The target is a MarR family transcriptional regulator from Actinomycetes.

Target sequence: MQDYKQFGFVTNLVARQLERRMAEALRPLDLTPAYLPVIISLSRHQPKTQAELATTLDIRQPTMAQTLGRMERDGLITRTPDGRDRRATSITLTDKTMGLIGQIQDLASDIIDKALEDLSPERRTQLINDLNTVSRSLAQ

Starting nanobody, numbered sequentially along the chain: EVQLVESGGGLVQTGDSLRLSCAASGSNVMSYAFAWFRQAPGKQRELVARVMGSGRTSYADFAKVRFTISRDTAKQTVYLQMSSLRPEDTAVYYCAVDIFFELYWGQGTQVTVSS

Co-folded model of the target and the binder:
Amino acid sequence: MQDYKQFGFVTNLVARQLERRMAEALRPLDLTPAYLPVIISLSRHQPKTQAELATTLDIRQPTMAQTLGRMERDGLITRTPDGRDRRATSITLTDKTMGLIGQIQDLASDIIDKALEDLSPERRTQLINDLNTVSRSLAQ
Amino acid sequence: EVQLVESGGGLVQTGDSLRLSCAASGSNVMSYAFAWFRQAPGKQRELVARVMGSGRTSYADFAKVRFTISRDTAKQTVYLQMSSLRPEDTAVYYCAVDIFFELYWGQGTQVTVSS
């Protein structure tokens, strides 16, 4: 029986395990796990500015700038002048990245299925709901 | 932004076959995963079938034998071929694009199977 105060240790362990498996799966694609939040966010809606990405992803501006710089260098994103604010640039996924979306999503799905394989569908849903509740508490 | 338009629904009889179509708009839209869901009156929306951007498919148990999901990348269209239809298949059928496990829906097409 685990004490609930182990929450921090357990969640960090799971996060590192997921990241390691994702890093291994992404390596043949020349991608790192650090790129995924940006790819996922833009896949759902683009274009976005650096500020919008940083806010949406809860990532500090210097870290976001570094990640976007690496992604641009790797040909994964492109920047164009923002039609709404000429002082900002809009960021979109390149055709190279769009061509990888299916593979990335399949790899992520396989890792998630492995991670949750001993949980029933009901328990999986409850786990996600509880983690979202925790996340909202921490964001306040 | 991806827009989805379903078509091909209608009234059919038990035992009939029906093919639903989902026309998708947007640049590179076929790189995403797509799914068919259905919702019978008074019930929750349920997954029928999924096709990944890679082409890999999966099915709900009730659909594994009778339904086939496929896509035509050139036409930007996803299909659901339904065979041996039964009255319990009566529902609104929804196409969804699945972008990293978040779903974006079409408006749905009604399928009614009479006895």

All structures and binding effects described here are predicted by computation, not measured in a laboratory.

## Variant 1

How do the binder edits Ser27Thr, Ser31Gly and Phe100Tyr fare against the starting design, the first incumbent?

Prediction: They are computed to be unfavorable. In CDR3, Tyr100 gains target Ala108 but gives up phenylalanine's contacts with Ile39, Ser43, Ile101 and Ile104, so a hydroxyl may suit this largely nonpolar patch poorly. In CDR1, Gly31 loses a hydrogen bond to target Met98, which Thr27 only grazes.

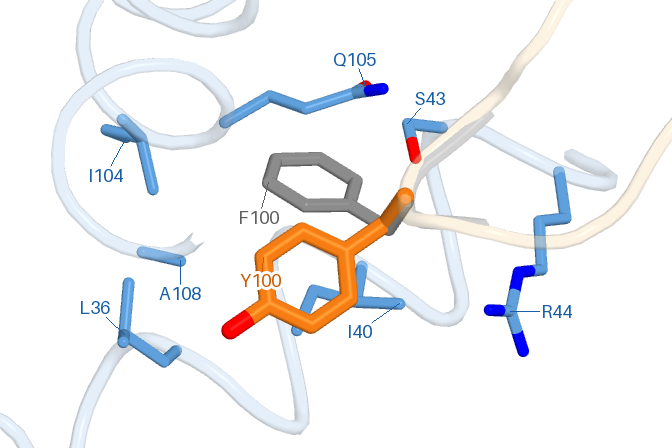
Phe100Tyr, with the old side chain gray, the new one orange, and target residues including Ile40, Ile104 and Ala108 blue. Dashes in these pictures mark polar contacts in a single prediction; the text goes by what most predictions agree on, which may be fewer bonds.

## Variant 2

What does Ile99Ser do in CDR3?

Prediction: It is predicted to weaken binding. Serine adds a hydrogen bond to target Arg44 but loses isoleucine's packing against Ser43 and Arg44, while binder Phe100 loses target Ile39 and Ser43. Nonpolar bulk apparently matters more than the added bond.

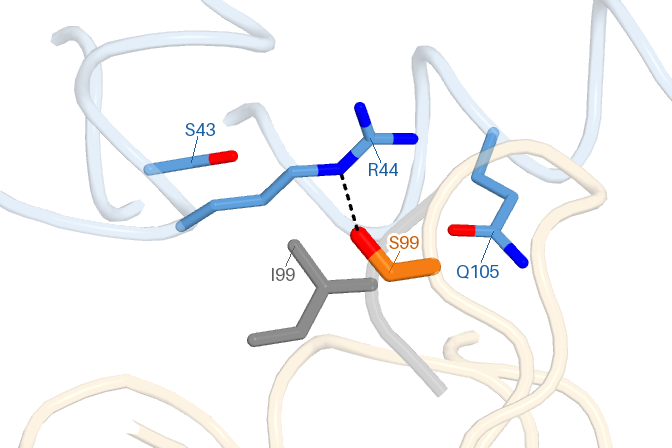
Ile99Ser beside target Ser43, Arg44 and Gln105.

## Variant 3

What follows from Asp98Met in CDR3?

Prediction: The variant is far inferior by the score. The binder's backbone still bonds to target Gln105, but the side-chain hydrogen bond disappears. Methionine lacks aspartate's carboxylate acceptor, a likely reason for the cost.

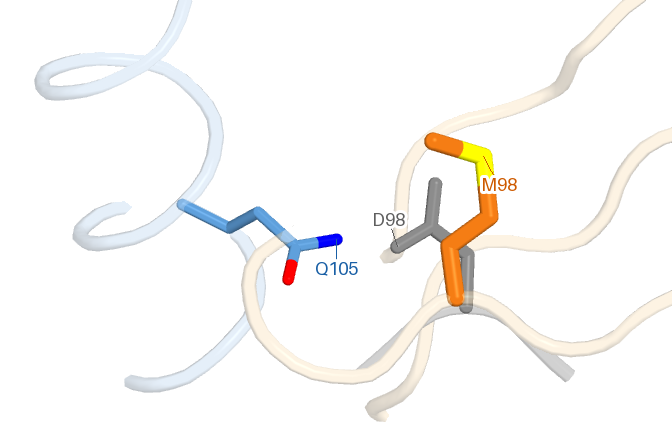
Asp98Met beside target Gln105.

## Variant 4

How do Ser31Met, Asp98Glu and Ile99Val fare together?

Prediction: They are computed to be strongly unfavorable. Binder Val99 keeps isoleucine's contacts, but Met31 loses the hydrogen bond to target Met98, and Glu98 loses the side-chain bond to target Gln105. Glutamate keeps the charge yet may be too long, though its effect is not isolated.

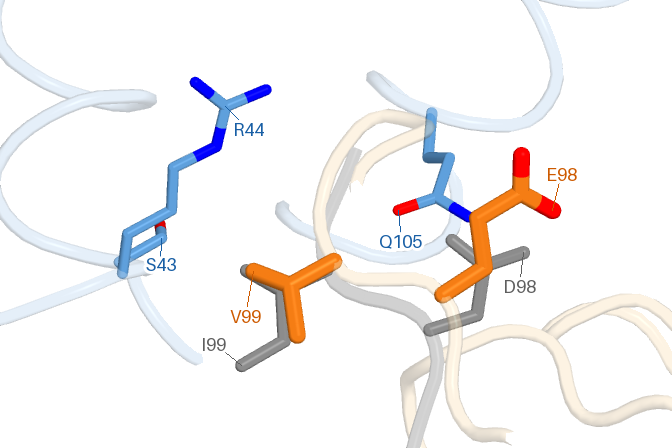
Ile99Val and Asp98Glu with target Ser43, Arg44 and Gln105.

## Variant 5

What happens when CDR3 takes Phe100Met and Phe101Met?

Prediction: Binding is predicted to weaken. Binder Met100 loses target Ile39, Ser43 and Ile101. Binder Met101 reaches only target Ala108, where phenylalanine also meets Gln105, Ser109 and Ile112. Flexible chains probably cover this helical surface less fully than rings.

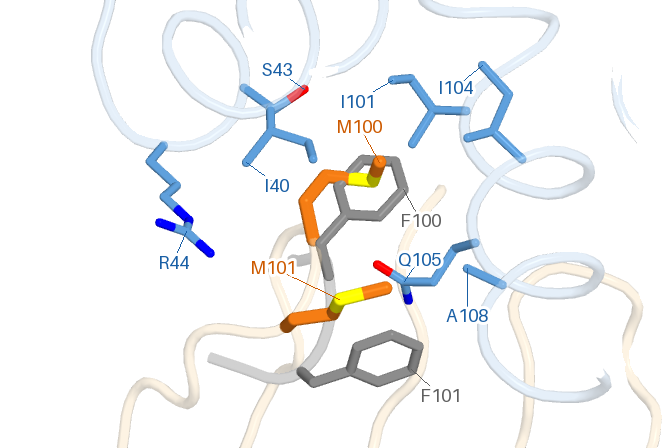
Phe100Met and Phe101Met with target residues including Ile40, Ile104 and Ala108.

## Variant 6

What is the effect of Tyr32Phe in CDR1 with Met52Arg in CDR2?

Prediction: The variant is about level by the score, and the incumbent stays. Binder Phe32 loses target Met98 and the hydrogen bond to the target's Ser43 backbone. Binder Arg52 forms a salt bridge with target Asp106, while binder Ser54 loses its bond there. Gains and losses may cancel.

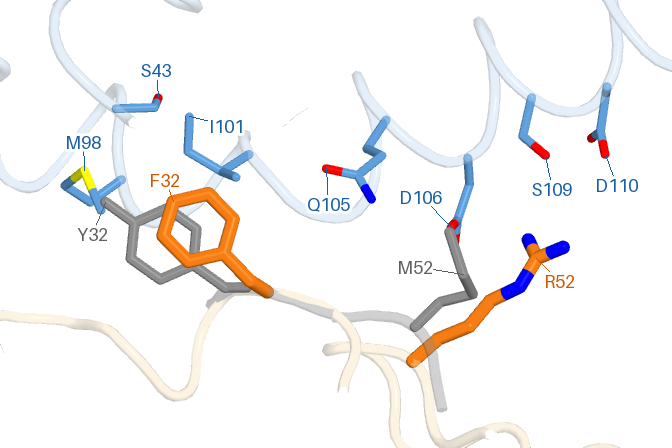
Tyr32Phe and Met52Arg with target residues including Ser43, Ile101 and Asp106.

## Variant 7

Where do Ser54Tyr and Asp98Arg leave the design?

Prediction: It is far inferior by the score. The original side chains hydrogen-bond to target Asp106 and Gln105, respectively. Both replacements are much larger, and one reverses a charge, but the variant cannot be placed reliably, so its contacts are unknown.

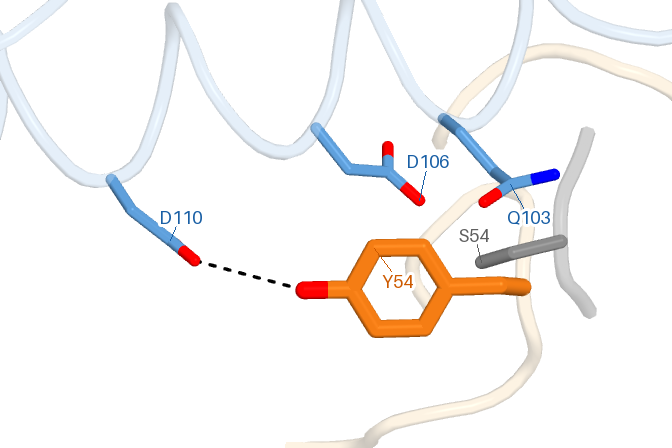
Ser54Tyr with target Gln103, Asp106 and Asp110.

## Variant 8

How does the design respond to Phe100Arg and Phe101His?

Prediction: The pair is predicted to weaken binding greatly. No dependable binding arrangement emerges. The original rings lie against target isoleucines, including Ile40, Ile104 and Ile112, which plausibly make poor partners for charged or polar groups.

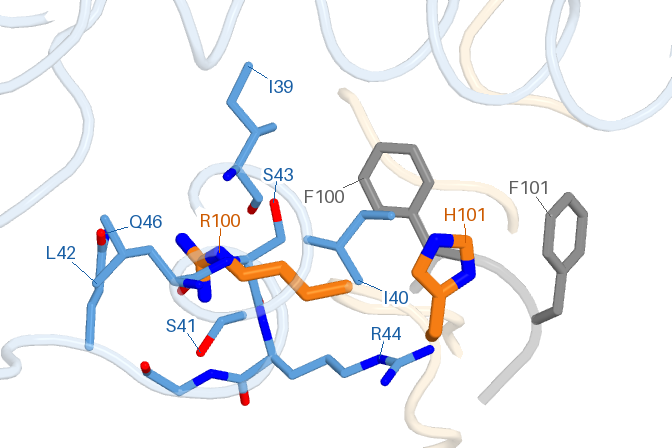
Phe100Arg and Phe101His, overlaid on the incumbent's pose, with target Ile39 through Gln46.

## Variant 9

What comes of Ser27Arg, Ser54Gly and Asp98Thr?

Prediction: The combination is computed to be unfavorable. Binder Arg27 gains contact with target Met98, but Gly54 and Thr98 bond to target Asp106 and Gln105 only through their backbones. Binder Tyr32 also loses target Ser43 and Met98. These losses seem to outweigh the new contacts.

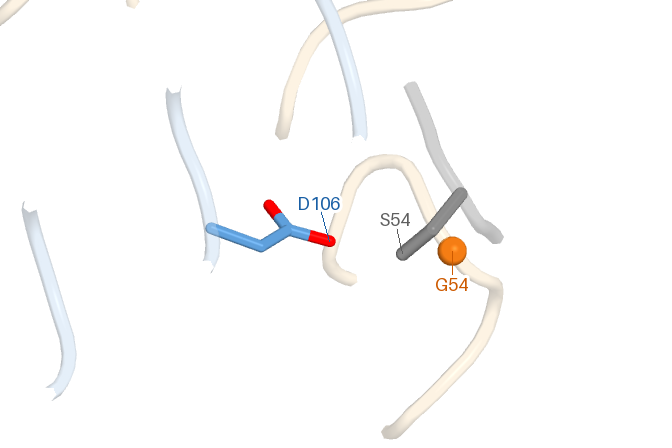
Ser54Gly beside target Asp106.

## Variant 10

How do Ser31His in CDR1 and Ser58Tyr in CDR2 compare with the incumbent?

Prediction: The variant is superior by the score and becomes the incumbent. Binder His31 keeps serine's contacts with target Met98 and adds packing against target Ile101. Binder Tyr32 shifts its hydrogen bond from the backbone to the side chain of target Ser43. Binder Tyr58 makes no lasting target contact, and neither edit can be credited alone.

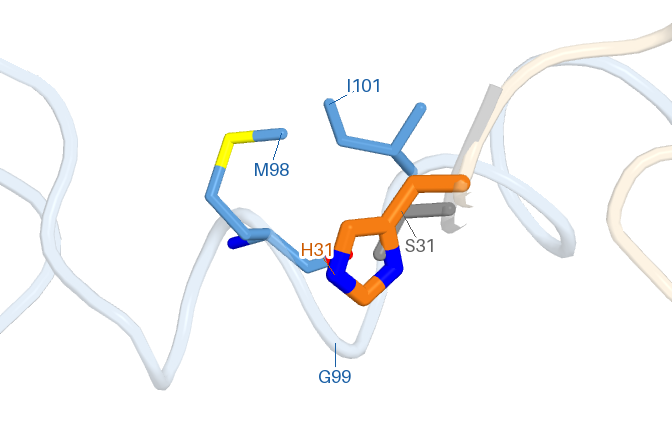
Ser31His with target Met98, Gly99 and Ile101.

## Variant 11

What do Asn28Val, Ile99Glu and Glu102Asp do together?

Prediction: They are predicted to weaken binding sharply. Binder Val28 adds contact with target Ser43, and Asp102 keeps the salt bridge to target Arg44. However, binder Glu99 loses the packing against both, and Phe100 loses its backbone bond to target Gln105. As with serine, a polar residue at 99 may unsettle the loop.

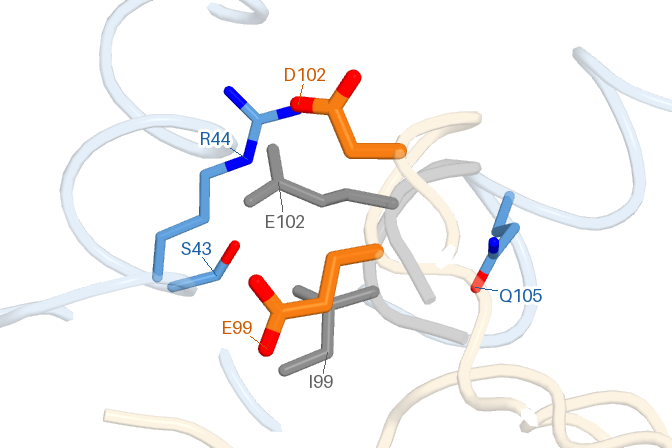
Ile99Glu and Glu102Asp with target Ser43, Arg44 and Gln105.

## Variant 12

What results from Met52Arg, Gly53Trp and Glu102Gln?

Prediction: The edits are predicted to strengthen binding, and all carry forward. Binder Arg52 adds salt bridges to target Asp110 and Asp113, while Trp53 rests against target Gly102 and Gln103, a surface glycine hardly reaches. Binder Gln102 trades the salt bridge with target Arg44 for a hydrogen bond. Charge pairing and added packing may both contribute.

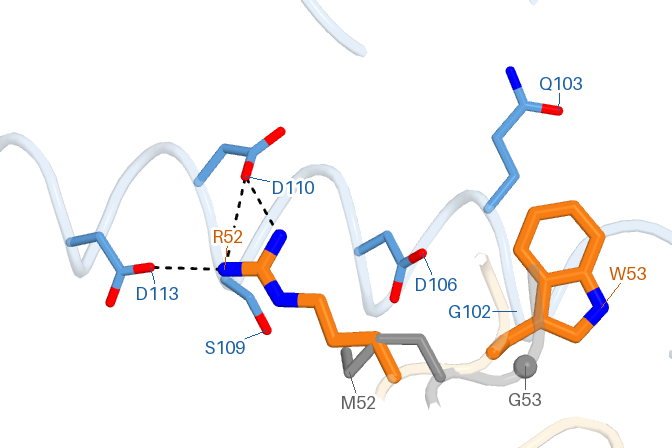
Met52Arg and Gly53Trp with target residues including Gly102, Gln103, Asp110 and Asp113.

## Variant 13

How does Arg52Leu fare on its own?

Prediction: It is computed to be unfavorable, so arginine stays. Leucine still touches target Asp106 but loses Ser109 and the salt bridges to Asp110 and Asp113. This supports a role for a long, positive side chain facing these aspartates.

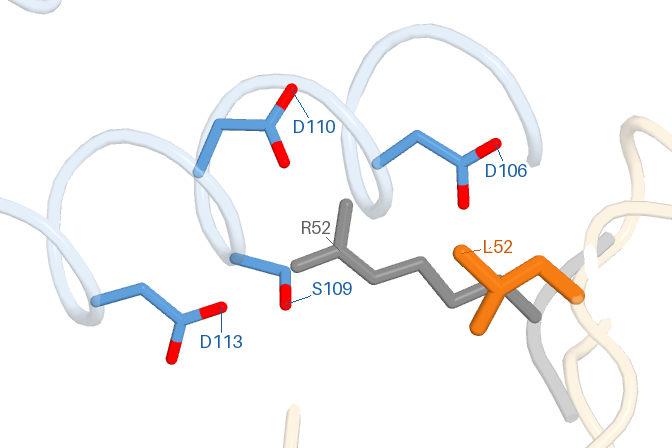
Arg52Leu with target Asp106, Ser109, Asp110 and Asp113.

## Variant 14

What happens with Ser54Asn, Phe100Arg and Gln102Ile?

Prediction: The variant is far inferior by the score. The edits replace hydrogen-bond partners of target Asp106 and Arg44, along with the ring lying among the target's isoleucines. Its placement is too uncertain to read new contacts, as with the earlier Phe100Arg variant.

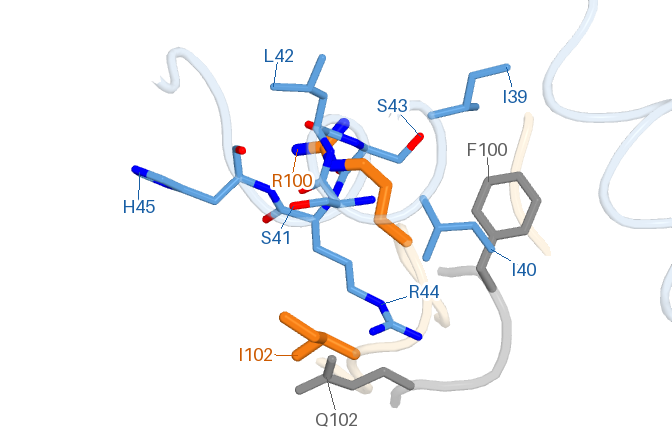
Phe100Arg and Gln102Ile, overlaid on the incumbent's pose, with target Ile39 through His45.

## Variant 15

What does the reversion His31Ser do?

Prediction: It is computed to be favorable and is kept. Binder Ser31 touches target Ile101 but loses histidine's contacts with target Met98, whose backbone now bonds to binder Asn28. The contacts do not clearly explain the gain, which cautions against crediting histidine for variant 10.

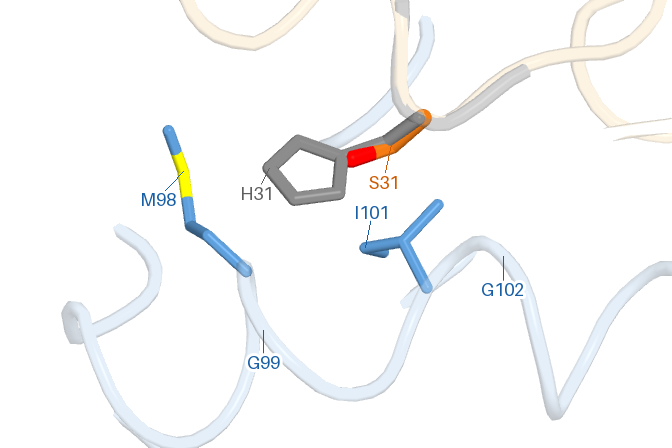
His31Ser with target Met98, Gly99, Ile101 and Gly102.

## What the target favors

Variant 15 is the best design, far superior to the start by the score, with a confidently modelled interface. It carries Met52Arg, Gly53Trp, Ser58Tyr and Glu102Gln.

Final sequence: EVQLVESGGGLVQTGDSLRLSCAASGSNVMSYAFAWFRQAPGKQRELVARVRWSGRTYYADFAKVRFTISRDTAKQTVYLQMSSLRPEDTAVYYCAVDIFFQLYWGQGTQVTVSS

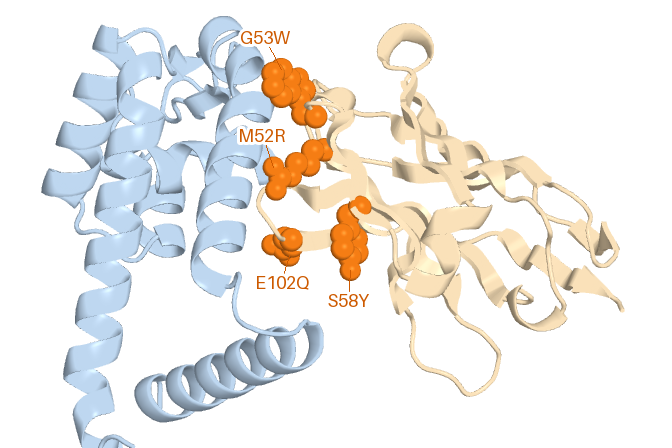
The final complex, with the target pale blue, the binder pale orange, and side chains that differ from the start as orange spheres.

In the binder's CDR3, the predictions favor Asp98 bonding to target Gln105, a nonpolar residue at 99 against target Ser43 and Arg44, and phenylalanines at 100 and 101 on the isoleucine-rich helices. Binder position 102 can meet target Arg44 with glutamate or glutamine.

In CDR2, they favor Arg52 facing target Asp110 and Asp113, in a setting that includes Trp53 packing, Ser54 bonding to target Asp106 and Arg56 pairing with target Asp110. The separate value of binder Trp53 and Tyr58 is untested. In the final CDR1, serine is preferred to histidine at 31.

The predictions argue against replacing binder Asp98, making position 99 polar, or exchanging the CDR3 phenylalanines for flexible, polar or charged side chains, though that last lesson rests on combined edits.